# A minibinder at the strand edges of a SoxY domain

An arginine on an exposed loop marks this site on an Ig-like SoxY domain-containing protein from Hyphomonadaceae. It offers hydrogen bonds as well as a surface to lean on, and a loop of the 70-residue starting minibinder uses both.

Target: MPHDDHAPTTYRWTRRAFLASTGIVSIASALSPLASATPEDADQAIHDIFGDRPINKGKVTVTLPPIAENGNSVPVGITVDSPMTDESFVEQIVVLSPRNPIATIARFHLGPHTGRAEISTRVRMAGTQTLRVVAEMNDGTLWSGTGSTYVTLAACIIG

Starting binder: QKKYRFIAKLEEENGITKFYIYLEDGKPPVRIELQDNSFPPDEEVKIVLRHDGEVATVRLKLDKPKEIVQ

Co-folded model of the target and the binder:
């Protein structure tokens, strides 16, 4: 049985509005502050997930095209240098965007039964940005890598 | 053609799509959580899993991102 929870018909509405604080009544009652992530929002998301543990640079490779002509579908590859054995494996990979409306765009919870710490997909990008990827190893250490792309046609992402 | 057996569960809540992939009885599943609006509709996530001592690339198809009513 997939989902049998009762789902509400109205689940959320979000808008990007740079005219927040204008006080337009109909918009004000449906308007929330524009929720566009920043590098600080990505830092906060990392802290919410991992606490104060130090994050080392290395082991994580993020592959993005240098230029993305269509921000609605940007290929991304992520690899973490780990043998994926019972003794040494990646427990979690978190992908952070400092520009999309919500900073944490993906979380992967892996284990030694995962063949390789290797993920390939496409993401939507709200503009030119540097993605941050943090990997948690089974020994409790955190490692990070980044990938940057210049986006010529930004995705319109509403959070 | 490659044949493999695993149990996958998909949940959607609050703009997050979650995949649970059970490869082995009694072991935690591989879990994937995607913020729907940051992914193209009908796109795939490719991940490498171990099944019966072999590794295979698995393709997971995403739900459509939710859109704002204007």
């Amino acid at each position: 049985m997939p989902h049998d929870d009762h789902a509400p018909t109205t689940y959320r509405w979000t808008r990007r509005a740079f005219l927040a604080s204008t006080g337009i009544v109909s918009i004000a009652s449906a308007l929330s502050p524009l929720a566009s992530a920043t590098p600080e929002d990505a830092d906060q998301a990392i802290h919410d997930i991992f606490g104060d543990r130090p994050i080392n640079k290395g082991k994580v490779t993020v592959t993005l095209p240098p230029i993305a002509e269509n921000g609605n579908s940007v290929p991304v590859g992520i690899t973490v240098d780990s043998p994926m054995t019972d003794e040494s494996f990646v427990e979690q990979i978190v992908v952070l965007s400092p520009r999309n409306p919500i900073a944490t765009i993906a979380r992967f919870h892996l284990g030694p039964h995962t063949g390789r710490a290797e993920i390939s997909t496409r993401v939507r990008m709200a503009g030119t940005q540097t993605l941050r990827v943090v990997a948690e190893m089974n020994d409790g250490t955190l490692w990070s890598g980044t990938g940057s792309t210049y986006v010529t046609l930004a995705a319109c992402i509403i959070g | 053609q490659k044949k493999y057996r695993f149990i996958a569960k998909l949940e959607e809540e609050n703009g997050i799509t979650k995949f649970y992939i059970y490869l082995e009885d009694g072991k935690p599943p591989v879990r994937i959580e995607l913020q729907d609006n940051s992914f193209p509709p009908d796109e795939e996530v490719k991940i490498v899993l171990r099944h019966d001592g072999e590794v295979a690339t698995v393709r997971l198809k995403l739900d459509k991102p939710k859109e704002i009513v204007q």

The arginine is target R124. On either side of the binder loop that meets it, the binder's third strand pairs with target I105 to H109, and its fourth runs beside target H113 to T121. Every structure and effect reported here is computed, not measured.

Each mutant is compared with the parent, the best design up to that point. Residues belong to the binder unless marked as the target's.

## 1. R31K and Q35R

Computed binding for R31K with Q35R is essentially unaltered, and the parent stays. K31 keeps the backbone pairing with target H109 but loses a side-chain hydrogen bond to it, while E33 gains one in the shifted pose. R35, like the glutamine, lies against target I102 and I105.

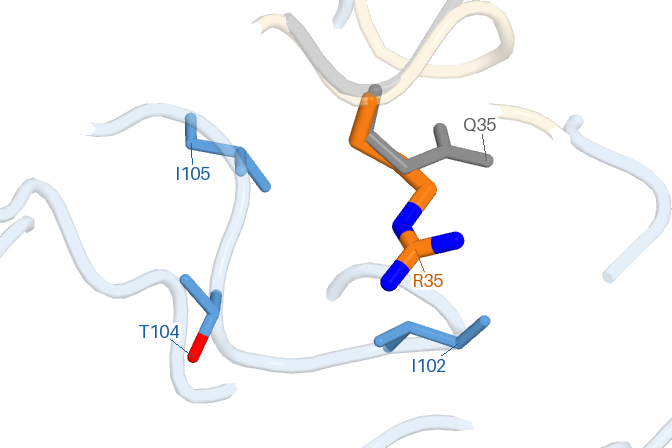
Q35R beside target I102, T104 and I105, with the old side chain gray, the new one orange and target residues blue. These views use one predicted model apiece and draw its polar contacts as dashes; the text follows the consensus of the predictions, so the two can differ.

## 2. E33K and I47L

The model gives E33K with I47L about the same binding, and neither is kept. Position 33 holds target R107 through the backbone, which may explain why a charge reversal is tolerated. On the fourth strand, L47 rests against target I119, which the isoleucine only grazes.

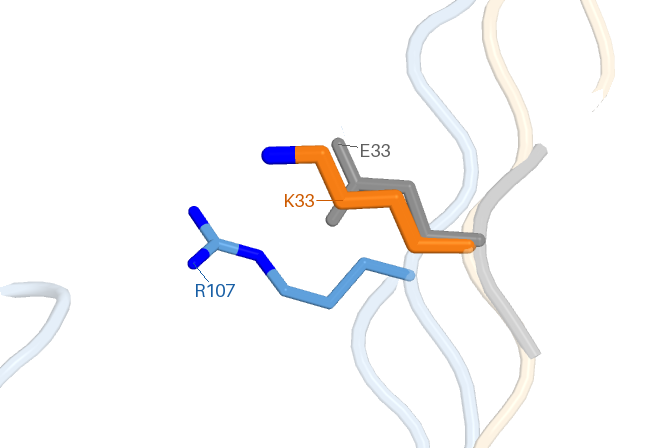
E33K next to target R107.

## 3. F39P

F39P is predicted to weaken binding and is dropped. The loop phenylalanine covers target A106 and V123, whereas proline only brushes target R122. Neighboring N37 and S38 lose hydrogen bonds as the pose shifts. A new salt bridge from E43 to target R122 apparently cannot make up for the lost hydrophobic anchor.

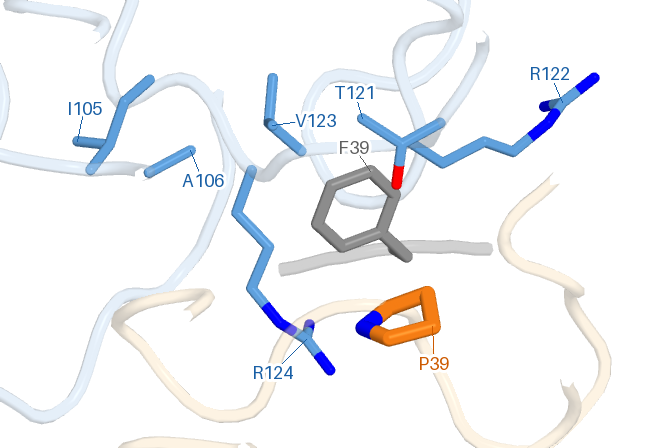
F39P with target A106, R122 and V123.

## 4. V48A

Tighter binding is computed for V48A, which becomes the parent. The fourth-strand valine lies against target G115, R116 and E118. Alanine keeps the R116 contact and pairs with the E118 backbone. I47 and V55 gain packing while V45 and K46 lose it. Removing the branched side chain may let the strand settle into a better position.

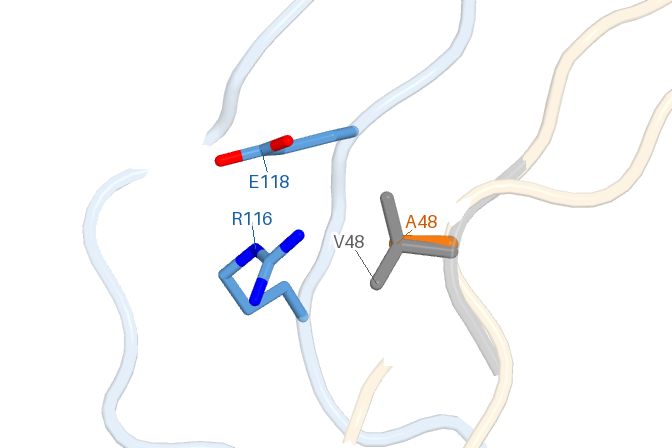
V48A beside target R116 and E118.

## 5. R31K

Modelled binding for R31K is unchanged, so the parent stands. Lysine again gives up the side-chain hydrogen bond to target H109 while preserving the packing and backbone pairing. That bond therefore seems to contribute little.

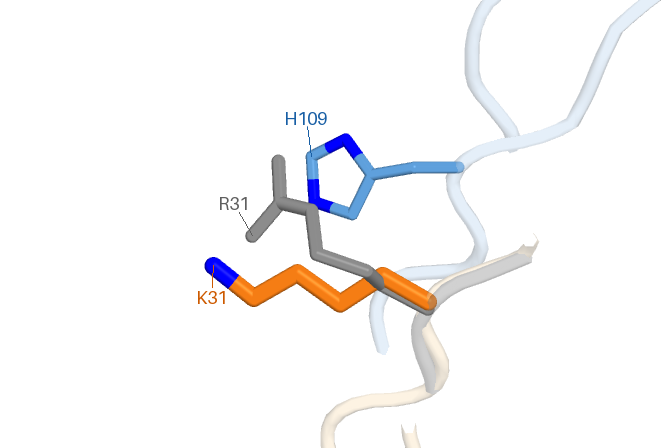
R31K next to target H109.

## 6. F19H and A48P

F19H with A48P is expected to weaken binding, and the pair is discarded. Proline contacts target R116 and E118, but it has no amide hydrogen, and the backbone bond to E118 disappears. Position 19, on the second strand, makes no lasting target contact as either residue. Histidine there might disturb the binder's fold, but this mutant cannot separate the two effects.

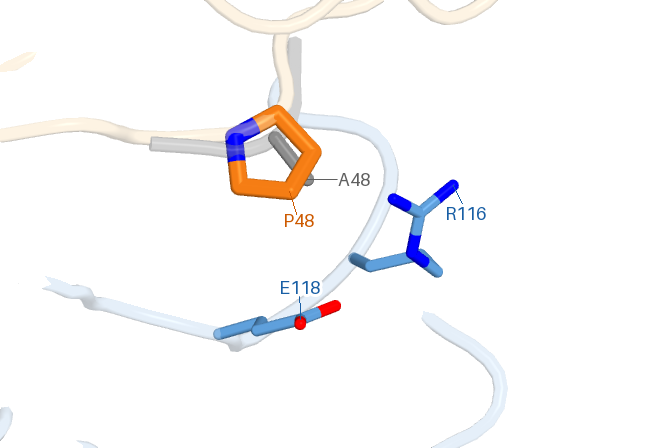
A48P beside target R116 and E118.

## 7. S38W

Computed binding for S38W is weaker, and serine stays. Tryptophan keeps the backbone pairing with target R124 and spreads over target N100, P101 and I105, but loses serine's hydrogen bond to N100. N37 also releases the backbone of target I158. The ring may be too bulky for this partly polar corner.

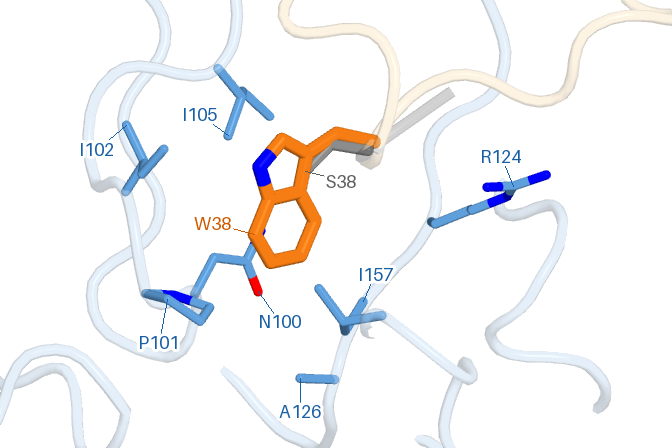
S38W among target N100, P101, I105 and R124.

## 8. S38Q

The model returns similar binding for S38Q, which is not adopted. Glutamine reproduces serine's contacts, including the hydrogen bond to target N100, although F39 slips off target A106. Set beside tryptophan, this suggests that extra length is acceptable if the side chain is flexible and polar.

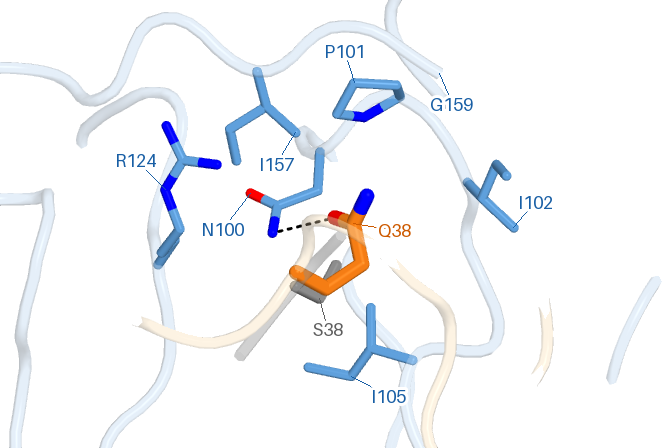
S38Q among target N100, I105 and R124.

## 9. A8S and R50E

A8S with R50E lowers predicted binding, and both are set aside. On the first strand, position 8 trades a backbone hydrogen bond to target Y11 for contact with target W13. On the fourth, E50 still touches target G115 but loses arginine's bonds to the backbones of target M84 and T114. Either loss could be responsible.

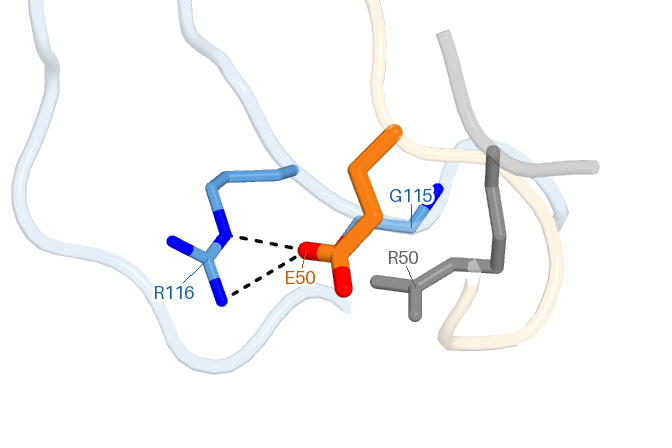
R50E near target G115 and R116.

## 10. R31K and A48P

Binding is computed to be tighter for R31K with A48P, and this mutant becomes the parent. K31 stays paired with target H109, and P48 rests on target R116 and E118 without alanine's backbone bond. The pose shifts: E43 gains a hydrogen bond to target S73 and V45 meets target F108 and T121, while P28, E44 and I47 lose contacts.

R31K alone is neutral, which points to the proline or to the combination. Since A48P fares worse alongside F19H, any benefit from it appears to depend on the surrounding sequence.

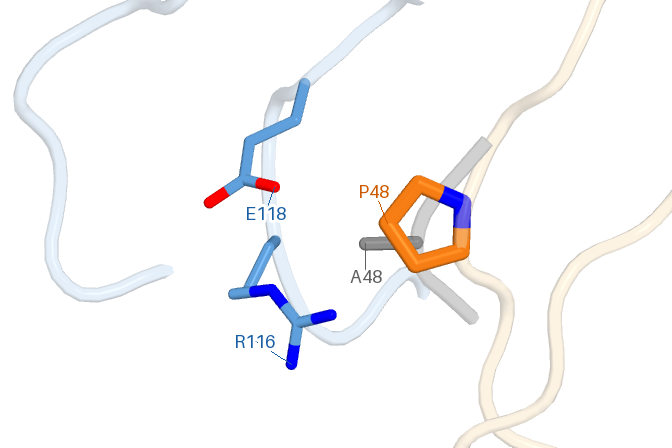
A48P with target R116 and E118.

## 11. L23N

The model shows no real change in binding for L23N, and the parent is retained. The loop leucine has no persistent partner in the parent, while asparagine bonds to the backbone of target H113. E24, K27 and P28 also engage that histidine, but R50 unpairs from target T114. The gains and the loss may cancel.

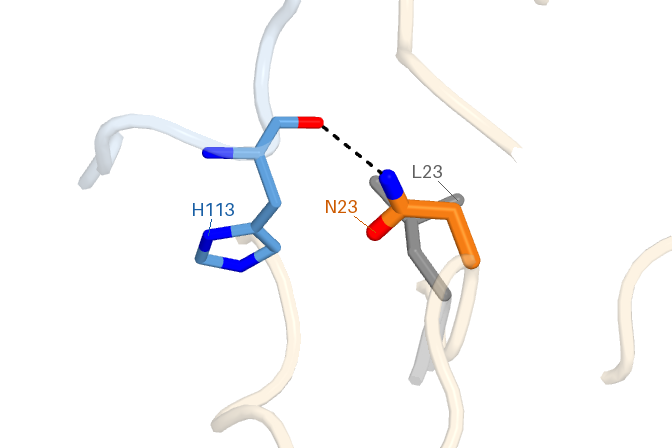
L23N beside target H113.

## 12. E44D and P48E

E44D with P48E is predicted to impair binding and is not carried forward. D44 loses the glutamate's faint contacts. E48 leaves target R116 and E118 and pairs with the backbone of target S120, suggesting that the strand has slid. F39, P40 and E43 each lose some packing, though neither mutation can be blamed alone.

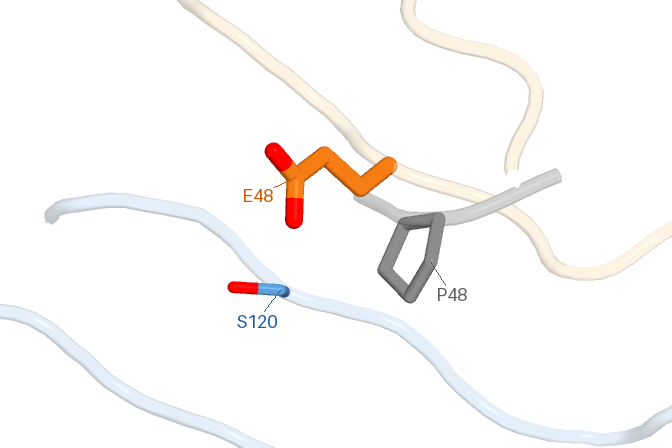
P48E next to target S120.

## 13. R5G and K27E

Computed binding for R5G with K27E matches the parent's, and neither is kept. Both loop positions lack stable target contacts before and after, which probably explains why removing their positive charges matters little.

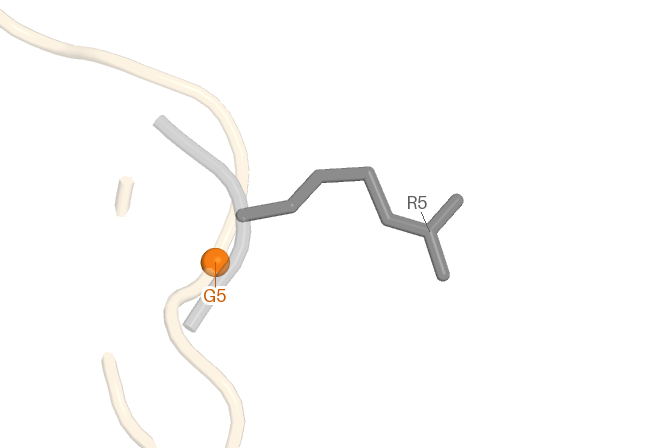
R5G, with no target residue near enough to draw.

## 14. E33D and E43Q

The model gives far weaker binding for E33D with E43Q, and the parent stays. The shorter D33 keeps its backbone pairing with target R107 but loses its packing there and the hydrogen bond to target H109. In the loop, Q43 loses the bond to target S73 and only skims target R122. Loosening both regions at once may explain the large drop. The earlier tolerance of E33K cautions against blaming position 33 alone.

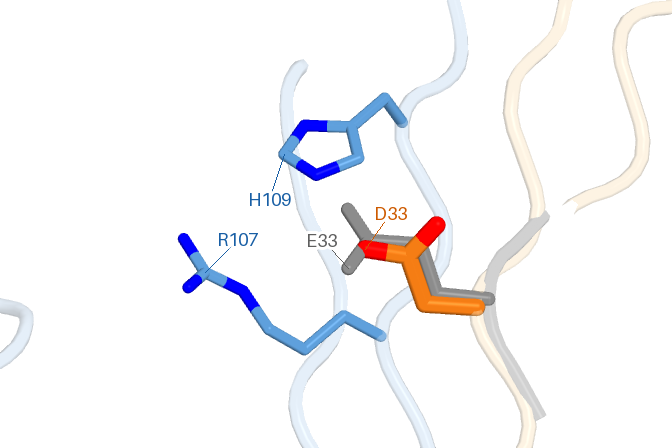
E33D beside target R107 and H109.

## 15. I47V

I47V is expected to weaken binding, so isoleucine remains. Both residues touch the target only lightly, and their direct contacts do not explain the result. The effect may be indirect, since the shifted pose breaks the bonds from E43 to target S73 and from R50 to target T114.

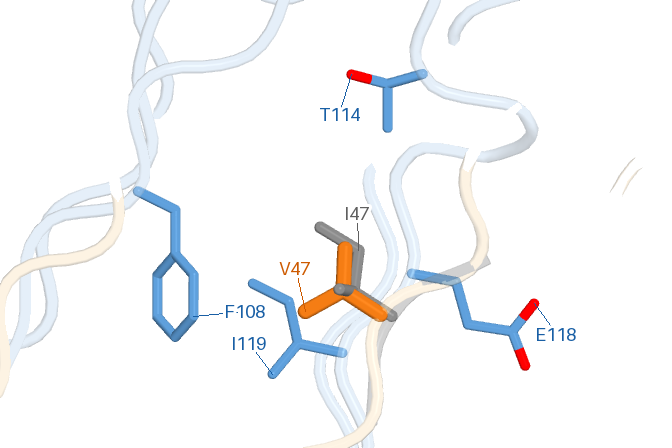
I47V among target F108, T114, E118 and I119.

## 16. P40E

Weaker binding is computed for P40E, which is dropped. The loop proline nestles among target S73, R122, V123 and R124. Glutamate instead touches target N72 and forms a salt bridge with R124, while F39 lifts off target I105 and A106. Proline's shape and rigidity seem to be worth more here than a charge pair.

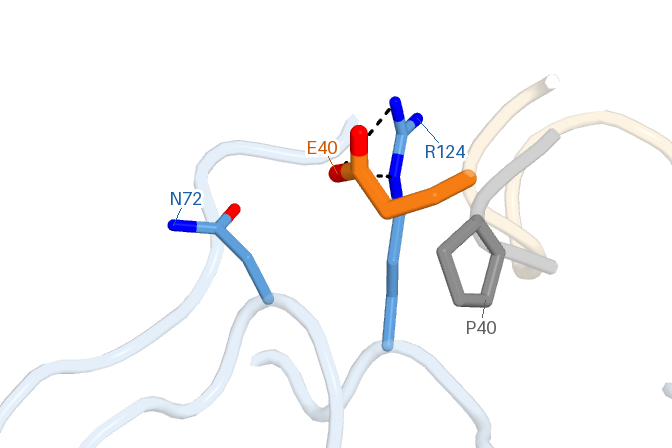
P40E near target N72 and R124.

## What the target asks of a binder

The best design is mutant 10, which differs from the start by R31K and V48P. It is predicted to bind better than the starting binder, and its interface is modelled with confidence.

Final binder: QKKYRFIAKLEEENGITKFYIYLEDGKPPVKIELQDNSFPPDEEVKIPLRHDGEVATVRLKLDKPKEIVQ

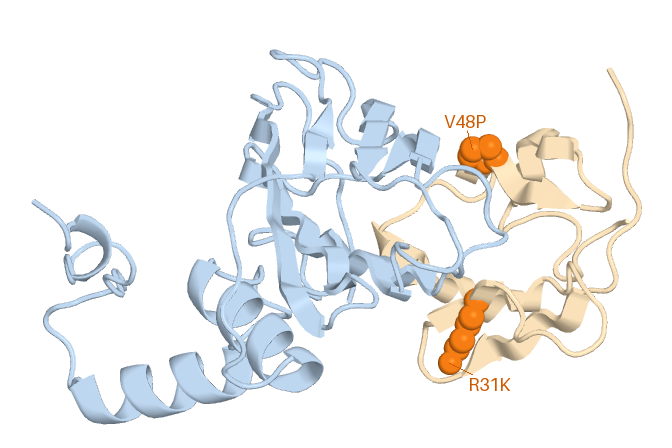
The final complex, with the target pale blue, the binder pale orange and the side chains changed by R31K and V48P as orange spheres.

The predictions favor two strands that pair with the target's backbone, joined by a loop fitted against target R124. In that loop they favor a polar hydrogen-bonding residue at 38 for target N100, a large hydrophobic one at 39 for target I105, A106 and V123, and proline at 40. Tryptophan at 38, proline at 39 and glutamate at 40 all lower predicted binding, even where a new salt bridge forms.

The third strand appears more permissive, accepting arginine or lysine at 31 and, in a double mutant, arginine for glutamine at 35. Even so, the predictions argue strongly against combining E33D with E43Q in the loop. On the fourth strand they prefer isoleucine to valine at 47 and a compact residue at 48, either alanine or, in a suitable background, proline. Glutamate at 48 or 50 is disfavored, though only double mutants support this. Throughout, the predictions favor keeping the loop seated and the strands paired over adding contacts at the rim.